# Fitting a minibinder to a response regulatory domain

Let's begin with the surface that the binder covered. It was a largely hydrophobic patch, made of one face of a helix, a neighbouring loop and the start of another helix, with a few polar side chains and backbone groups available for hydrogen bonds. It belonged to our target, a response regulatory domain-containing protein from Tengunoibacter tsumagoiensis.

The target sequence: MDQAQKAVIIKPWNSVHAIIELQLRLELFSVKSYEDHLIALSELPQLVMKPDLIVIDLTVKNLPSIVAGIQSCCPNVRLIVLVDEKETKLAEDIRRLHNTHVLFKPFTVKTLLDLVRGDIYVEPTETN

The starting minibinder, 68 residues long: MNQKETLELYLKILKREFKKYKDKKQIKRVDKIEKELIKIDETDPKLKKLIAMAQESLSVYLLNIAKQ

Computed backbone of the complex, before any changes:
């Protein structure tokens, strides 16, 4: 059992946020949640123990810059960025970043878990 | 908190959301999962099946809110 895994969620609070947190706890992560990305950005550089995983769901124009900034302070982190399925150009920009993965909304639990477990190159919509 | 307790909270949130949408099928499905969960402890191999059933309900919920 690996209890050293740490996750951060940056997403406005709602029932989806709460359920993602519980889902990550089922995957044995300790989870810290931020509903305000400005607070998250100010605190992440100061953490002694950097997270292994960050899940991001933000509707902001500068999302790729925010993701790149997180990578600068957490260079080994795996990033999962939730993106509206119609935002294909934004998804392409985000996928160019190191260790950064896109999860299109709406998503299934299977697709989320495949990304959490480190499966790179998860197919769009999946199969089985 | 163990995986049984985590699943209990997961189901509580799902049921609250399905009640807002008045989704009687999913409310009954969550109730059935809760009834089975009460009967087992955290070491019971059925727990993985109940988690999977709850995850199917979550996927239904996520599709519903995407449609509004």
């Amino acid at each position: 059992m690996d209890q050293a895994q740490k996750a951060v969620i940056i997403k406005p609070w709602n029932s989806v946020h709460a359920i993602i947190e519980l889902q990550l706890r089922l995957e044995l992560f300790s989870v810290k949640s931020y509903e305000d990305h400005l607070i998250a950005l100010s605190e992440l550089p100061q953490l002694v123990m950097k997270p292994d995983l960050i899940v991001i769901d933000l509707t902001v124009k500068n999302l790729p810059s925010i993701v790149a900034g997180i990578q600068s302070c957490c260079p080994n982190v795996r990033l999962i960025v939730l993106v509206d399925e119609k935002e294909t150009k934004l998804a392409e920009d985000i996928r160019r970043l190191h260790n950064t993965h896109v999860l299109f909304k709406p998503f299934t639990v299977k697709t989320l878990l495949d990304l959490v477990r480190g499966d790179i190159y998860v197919e769009p919509t999946e199969t089985n | 908190m163990n995986q049984k307790e985590t699943l209990e909270l997961y189901l509580k949130i799902l049921k609250r959301e399905f009640k807002k949408y008045k989704d009687k099928k999913q409310i009954k499905r969550v109730d059935k999962i809760e009834k089975e969960l009460i009967k087992i402890d955290e070491t019971d191999p059925k727990l993985k099946k109940l988690i999977a059933m709850a995850q199917e309900s979550l996927s239904v919920y996520l599709l519903n809110i995407a449609k509004q």

The binder's first helix lay along target residues S15, I19, L22, Q23 and L26, while its third helix and tail reached across to the target's V16, P106, F107 and V109. A script chose the substitutions and made each mutant from the best design so far, which I'll call the template. Every structure and binding effect here was computed, not measured in an experiment.

## Y10->L

From what the model said, Y10->L likely enhanced binding, and by a large margin. In the binder's first helix, Y10 had rested against target residues I19, L22, Q23 and L26 and hydrogen-bonded to Q23. Leucine kept only L22, and binder L14 lost touch with target I19. Over on the third helix, however, binder L58 now met target Q23, and binder S59 met target T108.

Why would giving up contacts help? My inference is that the bulky ring had crowded the interface, and the smaller leucine let the third helix settle. This mutant became the template.

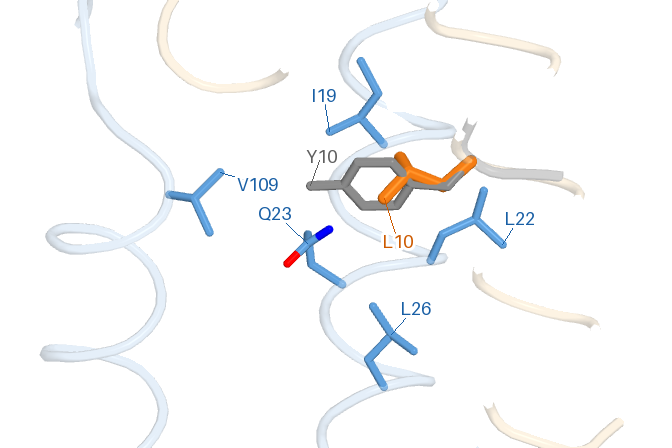
Y10->L beside target I19, L22, Q23, L26 and V109, with the old side chain gray, the new one orange and target residues blue. Throughout, dashed lines are the polar contacts of just the one model drawn; the text goes by what most predictions agree on, which may be fewer bonds.

## I65->Y

Here's what I65->Y did to this binder: it raised the predicted affinity. I65, late in the binder's third helix, had only grazed target V16, and the tyrosine found no lasting partner on the target. In the binder's tail, Q68 gained contact with target K105, while A66 left target P106. The tail may have shifted favorably, but the contacts offered no direct explanation. The substitution was carried forward.

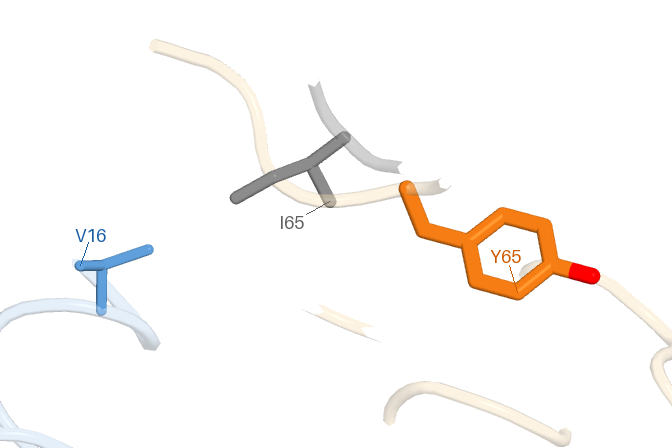
I65->Y, shown with target V16.

## Q55->R

With Q55->R, the complex was predicted to stay about as stable as before. In the template, Q55 on the third helix hydrogen-bonded to target Q23 and leaned on V109. Arginine preserved both interactions, reached target L113 and formed a salt bridge with target E27.

It also brought its positive charge near target R117. Meanwhile, binder L10 lost target L22, and binder S59 lost its hold on target T108 and the V109 backbone. The gains and costs plausibly cancelled, and the template kept glutamine.

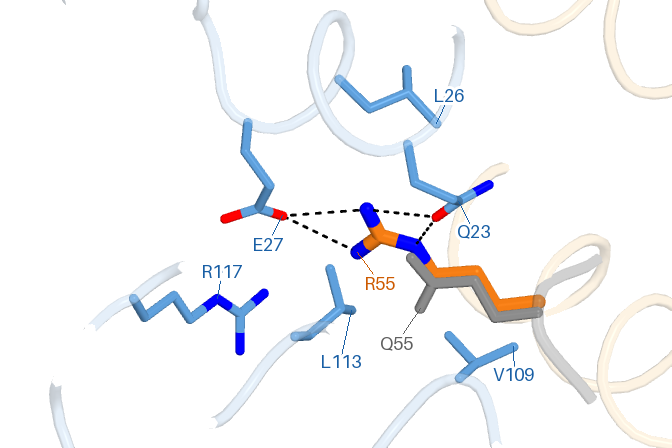
Q55->R among target Q23, L26, E27, V109, L113 and R117.

## K67->I

According to the model, K67->I likely had no effect on binding. The lysine, in the binder's tail, had made no persistent contact, and isoleucine merely brushed target N14 and V16. A hydrophobic side chain generally pays off through burial, and this one probably buried too little. It was not retained.

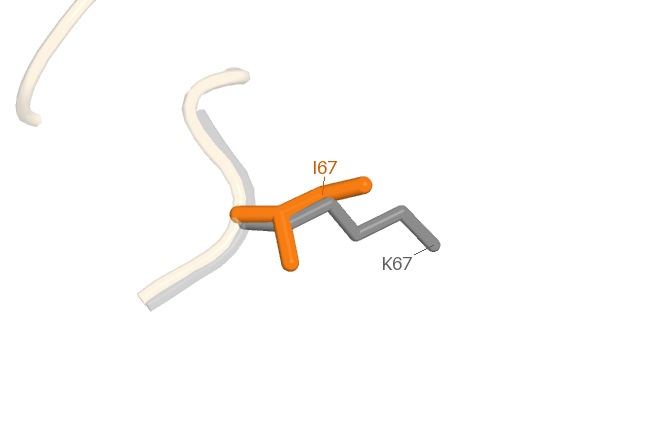
K67->I, with no target residue near enough to be drawn.

## Q3->K/S59->D/Q68->Y

Here's what Q3->K/S59->D/Q68->Y did in the model: it raised affinity. At the start of the first helix, binder K3 still lay against target L26 and L28, but lacked glutamine's hydrogen bond to the L26 backbone. Binder D59 did what serine had done, touching target T108 and hydrogen-bonding to the V109 backbone. Both serine and aspartate suit the exposed amides at the start of a helix.

Now consider the tail. Binder Q68 had touched only target K105. Tyrosine nestled among target V16, K105, P106 and F107 and hydrogen-bonded to the F107 backbone, while its own backbone bonded to target K11 and N14. The backbone of binder K67 also bonded to target N14, although binder L10 and L62 lost target L22 and V16, respectively.

An anchored tail is a tempting explanation, but no substitution was tested alone. All three entered the template.

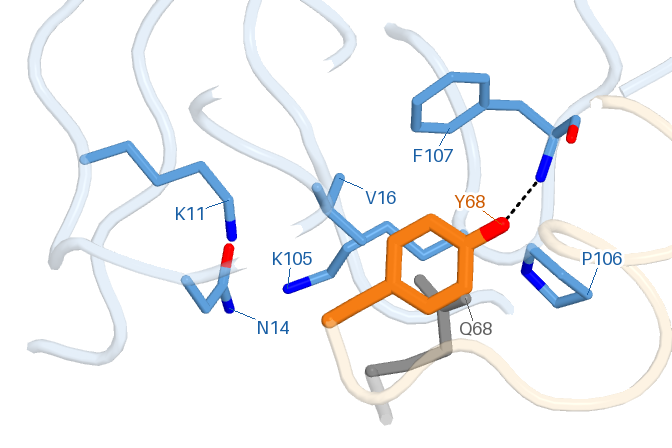
Q68->Y with target K11, N14, V16, K105, P106 and F107.

## T6->I/L58->T/L63->G

After T6->I/L58->T/L63->G, the modelled complex held about as well as before. On the first helix, binder I6 added target R25 to threonine's contacts with L22 and L26. On the third, binder T58 kept target I19 and V109 but lost Q23, and binder G63 gave up target P106 and T108.

Elsewhere, binder I13, Y61 and L62 picked up target A18, S15 and V16, respectively, and binder K3 left target L28. Packing seemed to have been redistributed without a net gain, and the template stood.

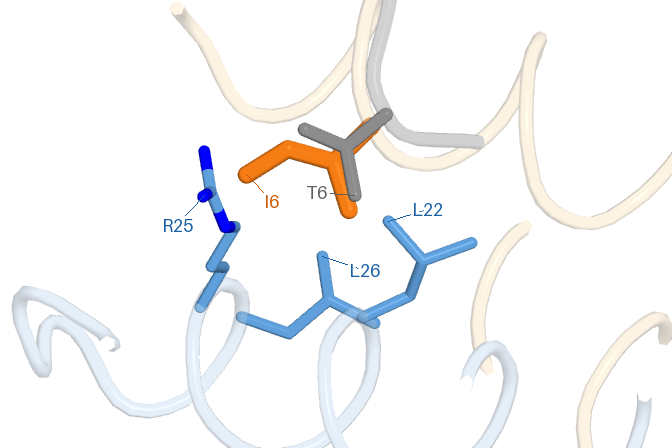
T6->I next to target L22, R25 and L26.

## L58->G

From what the model said, L58->G likely left binding unchanged. That may surprise you, because this third-helix leucine had touched target I19, Q23 and V109, and glycine held on to none of them. Binder I13 also lost target I19. But binder L10, Y61 and L62 gained target I19, S15 and V16, respectively, so the neighbours may have compensated. Leucine stayed in the template.

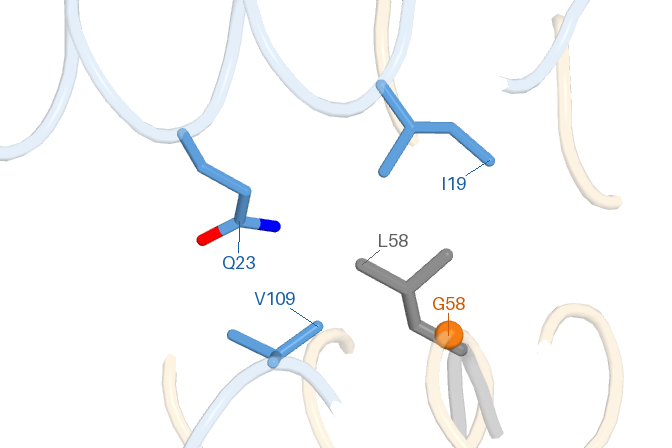
L58->G opposite target I19, Q23 and V109.

## L9->I

Here's what L9->I did: it kept the predicted affinity about the same. Either side chain on the first helix lay against target L22, and binder L10 regained that residue too. These isomers apparently offered much the same greasy surface, and the template was unchanged.

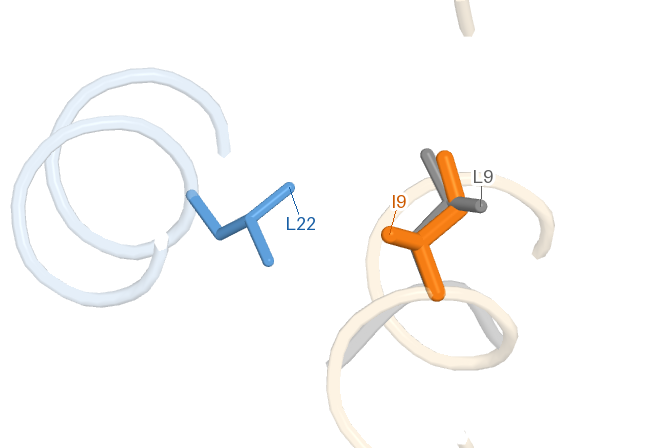
L9->I beside target L22.

## I13->L

With I13->L, the complex was expected to remain about as strong as it had been. One turn further along the binder's first helix, leucine covered target I19 just as isoleucine had, so either hydrophobic shape seemed acceptable. Binder L10 gained target L22 and binder Y61 gained target S15, while binder R16 lost its hydrogen bond to that serine. The substitution was set aside.

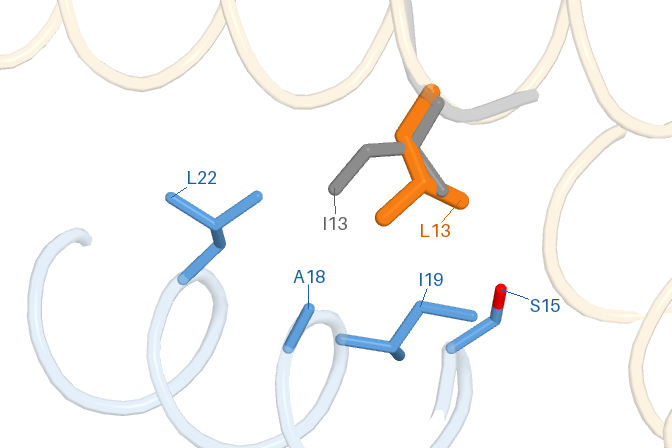
I13->L with target S15, A18, I19 and L22.

## L63->W

By the model's account, L63->W likely made no real difference to binding. Leucine on the third helix had rested on target P106 and T108. Tryptophan kept both, extended to target F107 and hydrogen-bonded to its backbone. The contacts did not explain why this brought no benefit, and the template kept leucine.

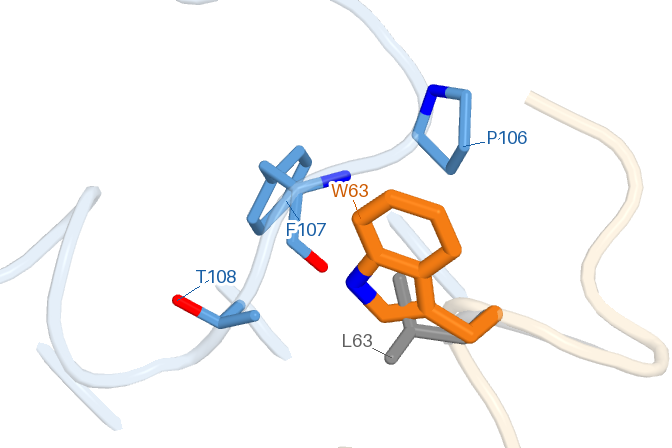
L63->W against target P106, F107 and T108.

## K3->R

Here's what K3->R did to the computed affinity: it left it essentially unchanged. Arginine preserved the positive charge and the contact with target L26, but lost lysine's contact with target L28. That suggested L28 contributed little at this end of the first helix. Lysine remained.

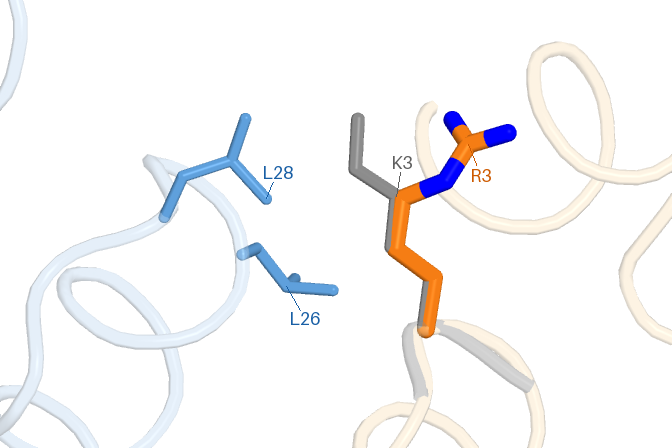
K3->R near target L26 and L28.

## Q55->M

Following Q55->M, the complex kept roughly its predicted strength. Methionine stayed on target V109 and replaced glutamine's hydrogen bond to target Q23 with simple packing, while binder L10 gained target I19 and L22. The hydrogen bond therefore looked replaceable, though the exchange earned no place in the template.

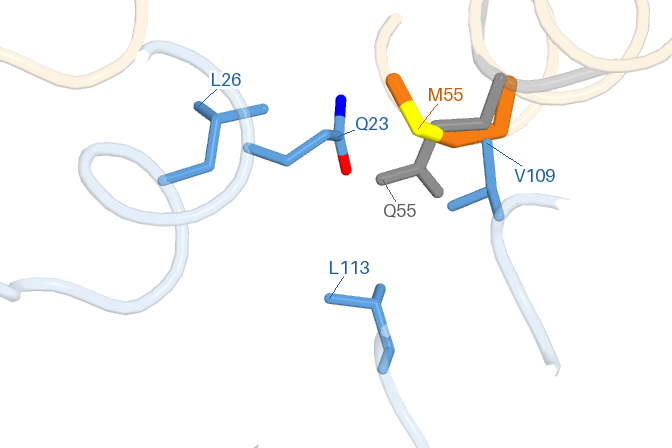
Q55->M among target Q23, L26, V109 and L113.

## K3->I/T6->Q/Y68->W

From what the model said, K3->I/T6->Q/Y68->W likely diminished binding. Binder I3 kept target L26 but lost L28. Binder Q6 gave up threonine's packing against target L22 and L26, instead touching R25 and hydrogen-bonding to the L26 backbone. In the tail, W68 preserved tyrosine's contacts except for the hydrogen bond to the target's F107 backbone.

Losing target L28 had been tolerated with K3->R, so I would sooner suspect the missing tyrosine hydroxyl, or a polar amide beside the target's leucines. This mutant could not separate those possibilities, and it was dropped.

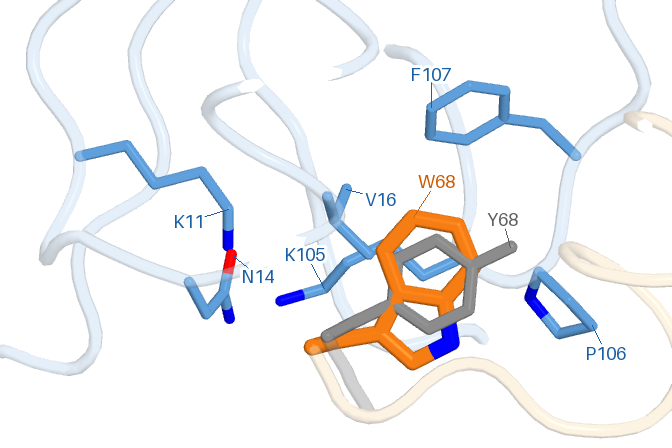
Y68->W with target K11, N14, V16, K105, P106 and F107.

## L63->A

Here's what L63->A did to this binder: it left the expected affinity where it was. Alanine lost leucine's contacts with target P106 and T108. Since shrinking this side chain mattered as little as enlarging it, its packing probably contributed little. The template did not change.

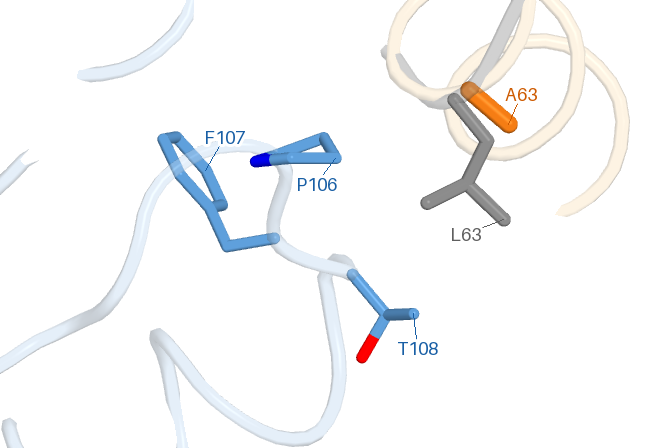
L63->A, shown with target P106, F107 and T108.

## T6->M

With T6->M, the modelled complex stayed about as firm as before. Methionine on the first helix kept target L26 and traded L22 for R25, while binder K3 lost target L28. Losing L22 from this position was thus unlikely, by itself, to explain the setback in the mutant carrying T6->Q. Threonine was kept.

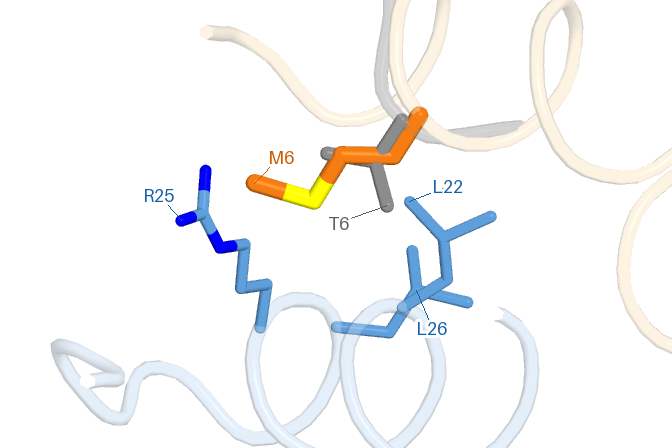
T6->M next to target L22, R25 and L26.

## Q55->F

As the model saw it, Q55->F likely had no appreciable effect on binding. The ring gave up glutamine's hydrogen bond and spread over target Q23, L26, V109 and L113, and binder L10 regained target L22. Polar, charged, aliphatic and aromatic side chains had all fared alike here, which suggested a permissive position. Glutamine stayed.

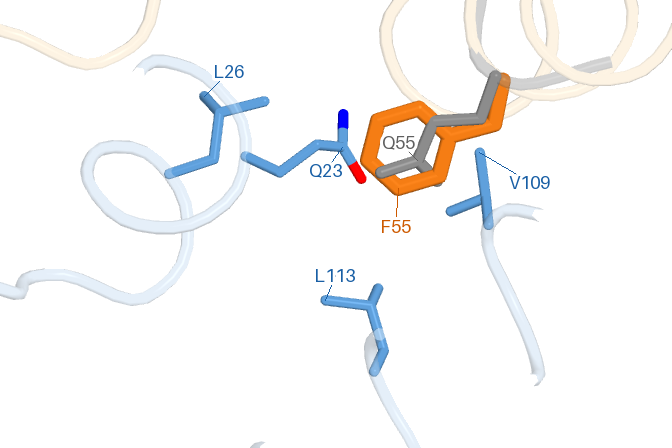
Q55->F among target Q23, L26, V109 and L113.

## What this target wanted from a binder

The best design overall carried Q3->K/Y10->L/S59->D/I65->Y/Q68->Y. It was predicted to bind far better than the starting design, and its interface was modelled with confidence.

Its sequence: MNKKETLELLLKILKREFKKYKDKKQIKRVDKIEKELIKIDETDPKLKKLIAMAQESLDVYLLNYAKY

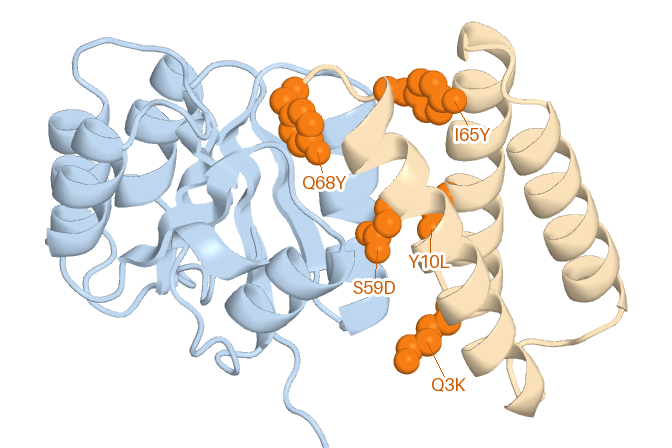
The whole final complex, with the target pale blue, the binder pale orange and side chains that differ from the start as orange spheres.

So what should you take away? The predictions favored mostly nonpolar cover for target I19, L22 and L26, supplied by binder positions 6, 9, 13 and 51, and strongly preferred leucine to tyrosine at position 10. Binder R16 and E17 hydrogen-bonded to target S15, and binder Y61 and L62 covered target I19 and F107, though these positions were never varied.

Across the patch, the favored designs had a short hydrogen-bonding side chain at binder position 59, facing the target's V109 backbone. They had tyrosine at 65, apparently acting indirectly, and tyrosine at 68, offering both a ring and a hydroxyl to the target loop around F107. Remember that the evidence for positions 59 and 68 came only from combined substitutions.

The predictions argued against restoring tyrosine at binder position 10, and against K3->I/T6->Q/Y68->W as a set. They gave no reward for extra bulk at 55 or 63, and even tolerated glycine at 58. On this surface, adding contacts was an unreliable route to better predicted binding.